Cas2, a bacterial CRISPR-associated protein, presented a chemically mixed site, with aromatic and aliphatic side chains set among charges and amides across helix, strand and loop. A binder had to cover the greasy patches without leaving the polar groups short of partners.

Target sequence: MALFFIDYDLRNQRSYQPLYDELARFNARRVLESVWCFERINTNAAALRNHFKRFIDHDDGLCVTQVVDWATRNANEEPH

Starting nanobody: QVQLQESGGGLVQAGGSLRLSCAASGHTSGLVAMGWFRQAPGKEREFVGAIRLFSGRISYADSVKDRFTISRDNAKNTVYLEMNNLKPEDTAVYYCAADDQPFRDPTTESGYYYWGQGTQVTVSS

This is the structural model for those sequences.
Amino acid sequence: MALFFIDYDLRNQRSYQPLYDELARFNARRVLESVWCFERINTNAAALRNHFKRFIDHDDGLCVTQVVDWATRNANEEPH
Amino acid sequence: QVQLQESGGGLVQAGGSLRLSCAASGHTSGLVAMGWFRQAPGKEREFVGAIRLFSGRISYADSVKDRFTISRDNAKNTVYLEMNNLKPEDTAVYYCAADDQPFRDPTTESGYYYWGQGTQVTVSS
Repeated sequence: MALFFIDYDLRNQRSYQPLYDELARFNARRVLESVWCFERINTNAAALRNHFKRFIDHDDGLCVTQVVDWATRNANEEPH
Repeated sequence: QVQLQESGGGLVQAGGSLRLSCAASGHTSGLVAMGWFRQAPGKEREFVGAIRLFSGRISYADSVKDRFTISRDNAKNTVYLEMNNLKPEDTAVYYCAADDQPFRDPTTESGYYYWGQGTQVTVSS
């Protein structure tokens, strides 16, 4: 089980509800306004980036990071 | 889909007070900001105030910052606008707005994707 963070820059005036629905399917926790985290096995950051890019626009930003350590201050939710 | 419903508008004498409510329903877990705008007849819609839902940071237009207060009830996904010392110039339709994208400018209309139908506030002298 590995911990992943996913960060984005959403750049268009539209609903991004499909992105938020997919994050919910991953049981993702919203750490900051543009930062979510979740646990997964049998995957990597590139595969997750390729998966999640389908829910955003071509000019949106997306960053997926596998983390080995974390610290937060005033986060909405804590990573596990 | 997010739906916004304003309530609490009405007629009030100058110097009086009103509290507006905006209830958000639907897929609200994505929301990061809620705000209030107003439009007087023949004028452009203008910013009144907004709250960042994660930090609780509140911004106000200069014209209202000492008279209006924004608060919220997280359990009900509801934001309030308490308007005190009302003036005839405050007469307008008041709109609730919400957005699910970080880093949008909360003081502009383009910073918000979801909008309510509006509630009329009339301040008589």

All structures and binding effects here were computational predictions, not experimental measurements. Numbering is sequential along each chain, rather than by an antibody scheme. Each round changed the incumbent, the best nanobody so far.

## Round 1

R104Y+Y112L changed two CDR3 residues whose contacts were unknown, as the starting nanobody had no reliable pose. The pair was predicted to be deleterious and was dropped. The variant could not be placed either, leaving no structural explanation.

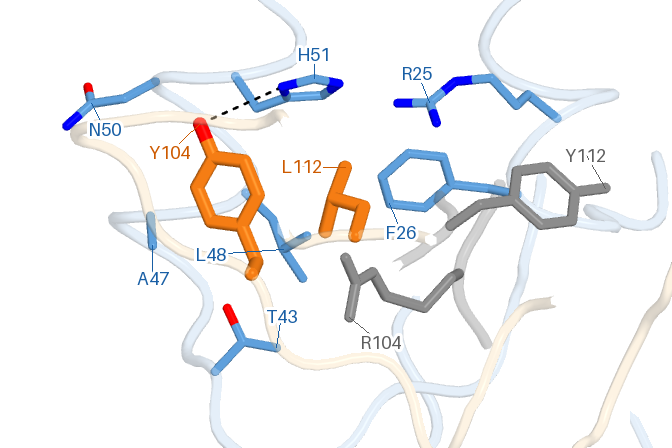
R104Y+Y112L near target Arg25, Phe26 and His51, with old side chains gray, new ones orange and target residues blue. In every panel, a dashed line is a polar contact in that particular model; the text counts only contacts that most of the models share.

## Round 2

H27L+D100F+Q101Y+S110P replaced four polar residues in CDR1 and CDR3, none with a known partner. The modelled interaction got weaker. The added hydrophobic surface brought no dependable pose, and the starting sequence stayed.

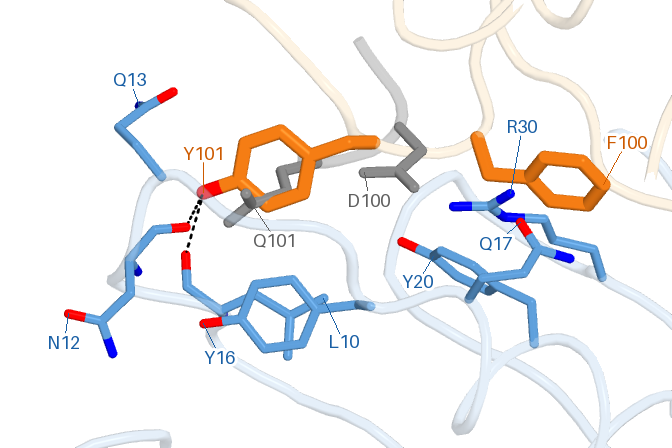
Q101Y and D100F with target Tyr16, Gln17, Tyr20 and Arg30.

## Round 3

R104W exchanged the still unplaced CDR3 arginine for the largest aromatic side chain. It was expected to reduce affinity and was discarded. The pose remained uncertain, so the cause was unclear.

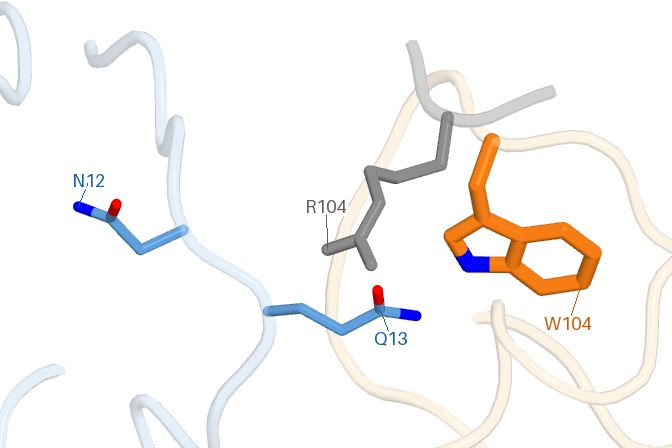
R104W beside target Asn12 and Gln13.

## Round 4

D100Y+P102I replaced an acid and a proline in CDR3, both without assignable contacts. This was predicted to be beneficial and became the incumbent. A credible pose emerged: Tyr100 lay against target Tyr20 and Trp36 and made a backbone hydrogen bond to target Arg30, while Ile102 touched target Glu33. A ring plausibly suited that aromatic patch better than a carboxylate, though this round could not separate the two changes.

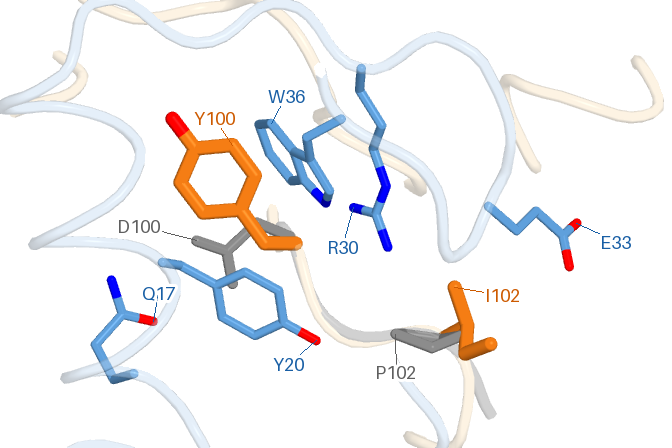
D100Y+P102I among target Tyr20, Arg30, Glu33 and Trp36.

## Round 5

F54E+R104I removed a CDR2 ring resting on target Arg30, Leu32, Glu33 and Asn76, and a CDR3 hydrogen bond to target Ser15. The variant was much less likely to bind, by the model, and was rejected. No reliable pose survived. Glutamate may have lost the ring's packing while bringing a like charge toward target Glu33, but Ile104 could also have contributed.

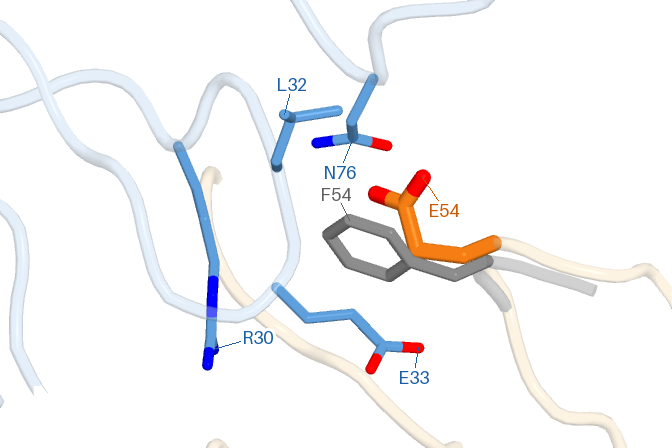
F54E with target Arg30, Leu32, Glu33 and Asn76.

## Round 6

S29Y+G30L+I102Y+R104K altered four contacting residues. In CDR1, Ser29 had hydrogen-bonded to target Glu77 and the backbone of target Arg30, and Gly30 had bonded through its own backbone to that arginine. Ile102 had touched target Glu33, and Arg104 target Ser15. A large loss of affinity was predicted, and the incumbent stood. The pose became uncertain, perhaps because two bulky side chains crowded a close CDR1 approach.

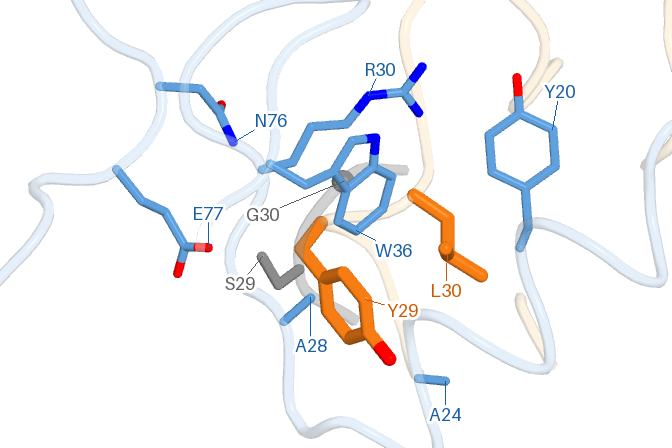
S29Y and G30L near target Arg30, Trp36, Asn76 and Glu77.

## Round 7

H27L+F54G removed the CDR2 ring and replaced His27, which had leaned on target Ala24 and hydrogen-bonded to the backbone of target Ala28. The modelled interaction got far weaker, so neither change was kept. The complex no longer settled into a dependable pose. Leucine has no side-chain hydrogen bond to offer and glycine no side chain to pack; either loss could have mattered.

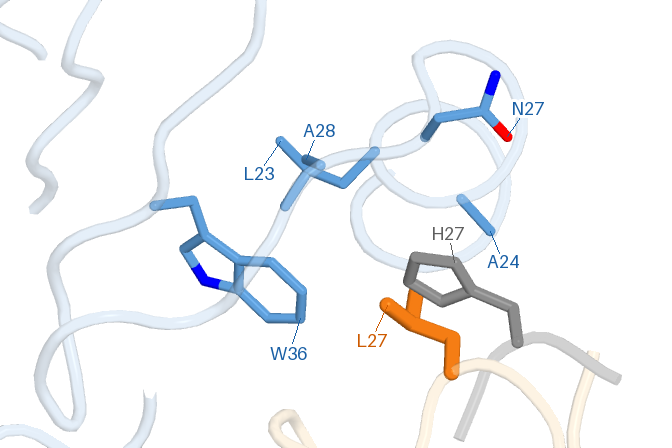
H27L beside target Leu23, Ala24, Ala28 and Trp36.

## Round 8

F54N+R104Y put an amide where Phe54 had covered target Leu32 and its neighbours, and a ring where Arg104 had reached target Ser15. The combination was predicted to be deleterious and was set aside. Again the pose was unresolved, consistent with a need for the CDR2 ring, although position 54 had not changed alone.

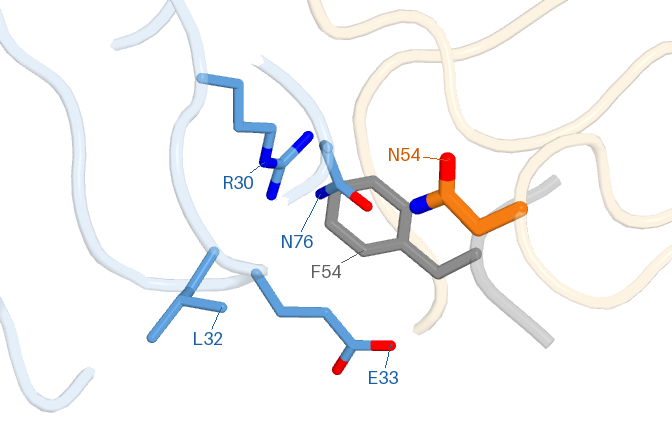
F54N with target Arg30, Leu32, Glu33 and Asn76.

## Round 9

Y100K replaced only the ring lying against target Tyr20 and Trp36. It was expected to reduce affinity sharply, and Tyr100 stayed. The lysine variant had no trustworthy pose. A flexible cation probably matched the aromatic patch poorly, and may have been repelled by target Arg30.

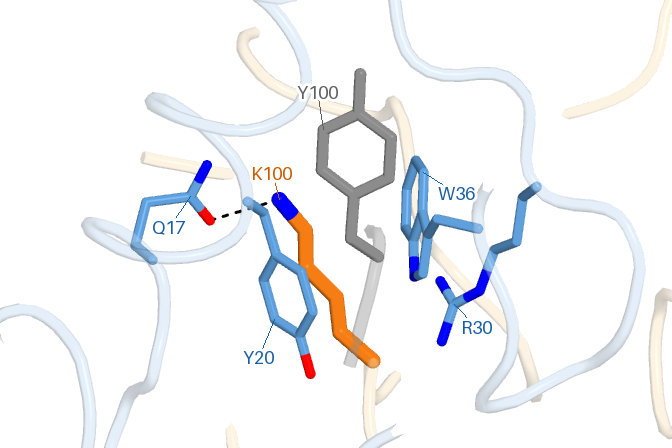
Y100K among target Gln17, Tyr20, Arg30 and Trp36.

## Round 10

R104P+Y113H changed the arginine bonded to target Ser15 and a CDR3 tyrosine resting on target Gln17. By the model, this variant was more likely to bind, and it became the incumbent. His113 kept the packing on target Gln17 and added a hydrogen bond, while Pro104 had no persistent partner. Binder Phe103 gained contact with target Gln13 and Arg14, and Ile102 left target Glu33. The new bond or a proline-stiffened loop might have accounted for the gain.

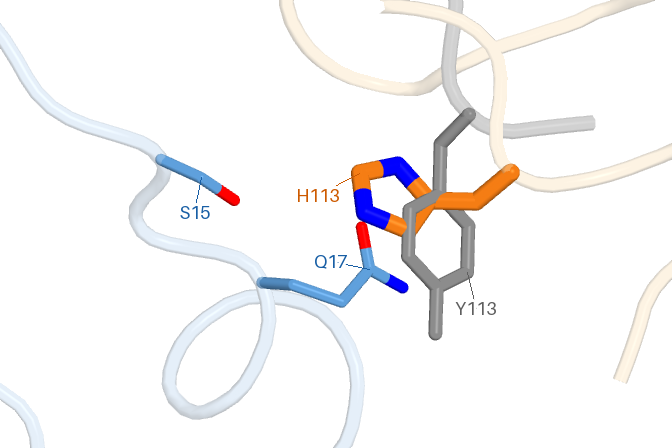
Y113H beside target Ser15 and Gln17.

## Round 11

H27Y+L31V+V32A+F103H spanned CDR1 and CDR3. His27 had touched target Ala24 and Asn27 and bonded to the backbone of target Ala28. Leu31 had no lasting contact, Val32 grazed target Arg30, and Phe103 lay on target Gln13 and Arg14. The set was expected to enhance affinity, and all four were carried forward.

Tyr27 retained the contacts with target Ala24 and Ala28, Val31 and Ala32 remained peripheral, and His103 had no stable partner. Binder Gln101 gained packing on target Tyr16 and Ile102 returned to target Glu33, but His113 lost its hydrogen bond. These trades did not clearly explain the improvement.

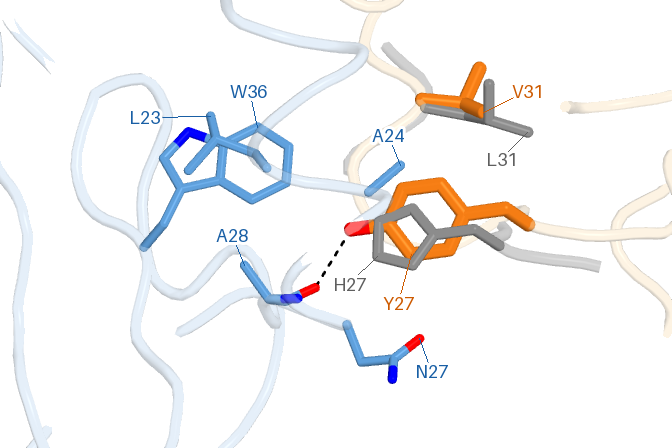
H27Y and L31V near target Ala24, Asn27, Ala28 and Trp36.

## Round 12

F54Y+H113S added a hydroxyl to the CDR2 ring and shortened the residue packed on target Gln17. The pair was predicted to be strongly deleterious and was rejected. Tyr54 kept all the phenylalanine's partners and even hydrogen-bonded to target Asn76, whereas Ser113 scarcely reached target Gln17. Lost packing at 113 or the cost of desolvating the hydroxyl at 54 may have outweighed the new bond.

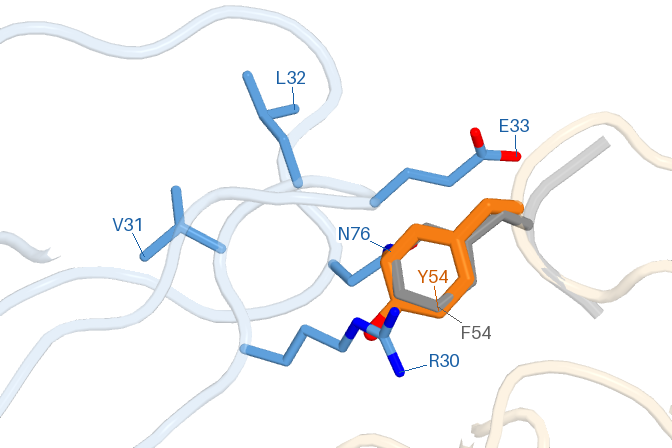
F54Y with target Arg30, Leu32, Glu33 and Asn76.

## Round 13

G30A added a methyl group to the CDR1 glycine whose backbone bonded to target Arg30. The modelled interaction got stronger, making this the incumbent. Ala30 kept the bond and packed on target Trp36, as Tyr27 now did too. Binder Ser29 gained a backbone hydrogen bond to target Asn76 and packing on target Glu77. The methyl probably filled a small gap and seated CDR1 more snugly, offsetting the loss of Ile102's contact with target Glu33 and binder Tyr114's bond to target Gln17.

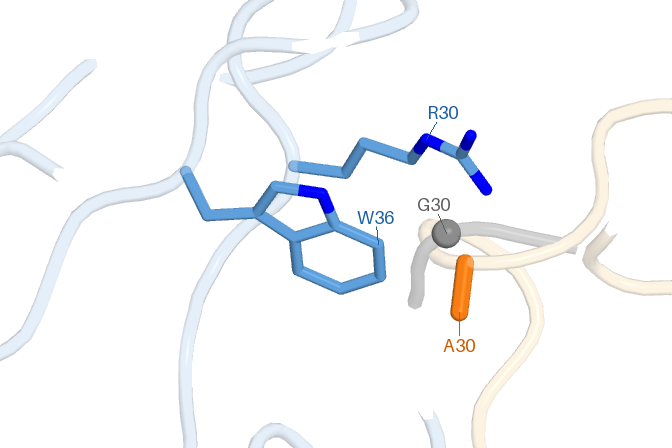
G30A beside target Arg30 and Trp36.

## Round 14

Y100D restored the original acid in place of the tyrosine, which had packed on target Tyr20 and bonded through its backbone to target Arg30. Predicted affinity fell steeply, and the change was dropped. Asp100 retained both contacts and added a hydrogen bond to target Gln17. That bond apparently could not repay the loss of a broad ring and the partial burial of a charge.

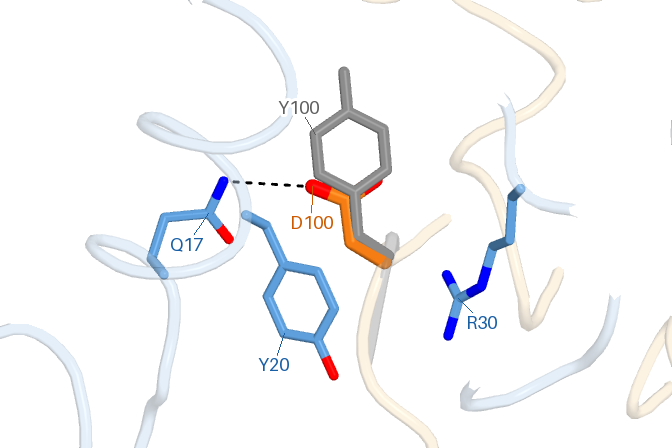
Y100D with target Gln17, Tyr20 and Arg30.

## Round 15

A30S+Y100F added a hydroxyl to the methyl touching target Trp36 and removed one from the ring on target Tyr20. The model made this variant far less likely to bind, and it was not kept. Both residues held their contacts, Ser30 also packed on target Arg30, and binder Tyr114 regained its bond to target Gln17. The contacts did not explain the loss; serine may have been too polar there, or the tyrosine hydroxyl may have mattered.

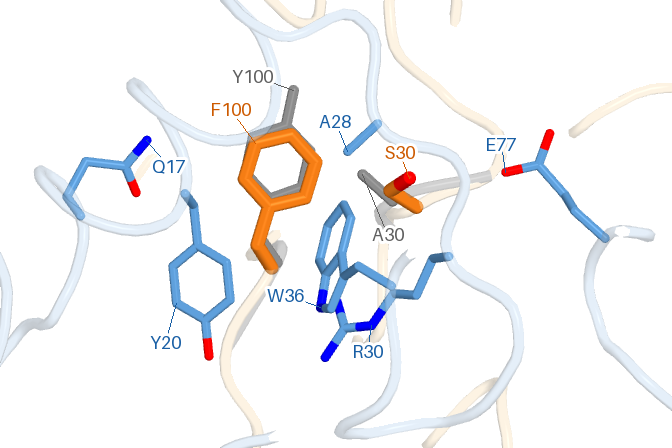
A30S+Y100F among target Gln17, Tyr20, Arg30 and Trp36.

## Round 16

A30G+Y100D+I102P+H103N removed the methyl on target Trp36 and the ring on target Tyr20. It also replaced Ile102, which only brushed target Glu33, and His103, which had no regular partner. The set was expected to reduce affinity greatly, and the incumbent remained. Gly30 lost the tryptophan contact, Pro102 packed on target Glu33, and Asn103 found no partner. Asp100 again bonded to target Gln17 but sat close to target Asp21, suggesting repulsion on top of lost packing.

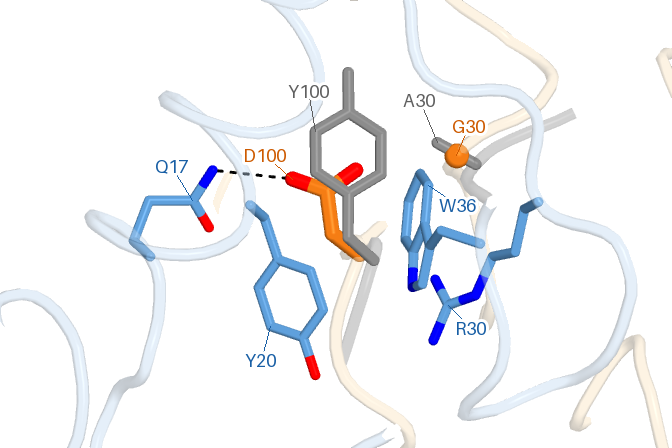
Y100D and A30G near target Gln17, Tyr20, Arg30 and Trp36.

## What the predictions favored

The best design came from round 13 and differed from the start by H27Y+G30A+L31V+V32A+D100Y+P102I+F103H+R104P+Y113H. It had a confidently modelled interface and was predicted to bind far better than the starting nanobody.

Final nanobody: QVQLQESGGGLVQAGGSLRLSCAASGYTSAVAAMGWFRQAPGKEREFVGAIRLFSGRISYADSVKDRFTISRDNAKNTVYLEMNNLKPEDTAVYYCAADYQIHPDPTTESGYHYWGQGTQVTVSS

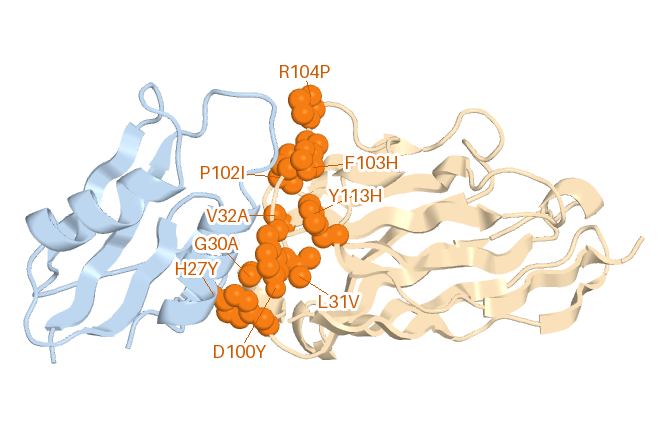
The final complex, with the target pale blue, the binder pale orange and side chains that differ from the start as orange spheres.

The clearest preferences came from single changes. The predictions favored tyrosine at binder position 100, against target Tyr20, over either lysine or aspartate, and alanine over glycine at position 30, against target Trp36. Both residues made backbone hydrogen bonds to target Arg30.

The other preferences rested on combined changes and modelled contacts. In CDR1, they pointed to a polar ring at 27, covering target Ala24 and Trp36 and bonding to the backbone of target Ala28, and a small serine at 29 for target Asn76 and Glu77. In CDR2, they favored keeping Phe54 over target Arg30, Leu32, Glu33 and Asn76, since every variant replacing it fared worse. In CDR3, Gln101 packed on target Tyr16 and Tyr20 and bonded to the backbone of target Arg14 and Tyr16, while Pro104 met target Gln13 and His113 covered target Gln17.

The predictions argued against charge at binder position 100 and, more tentatively, against bulk at 29 and 30 or a short side chain at 113. Overall, they favored close packing backed by main-chain hydrogen bonds, and an extra side-chain hydrogen bond did not rescue variants that gave up a ring.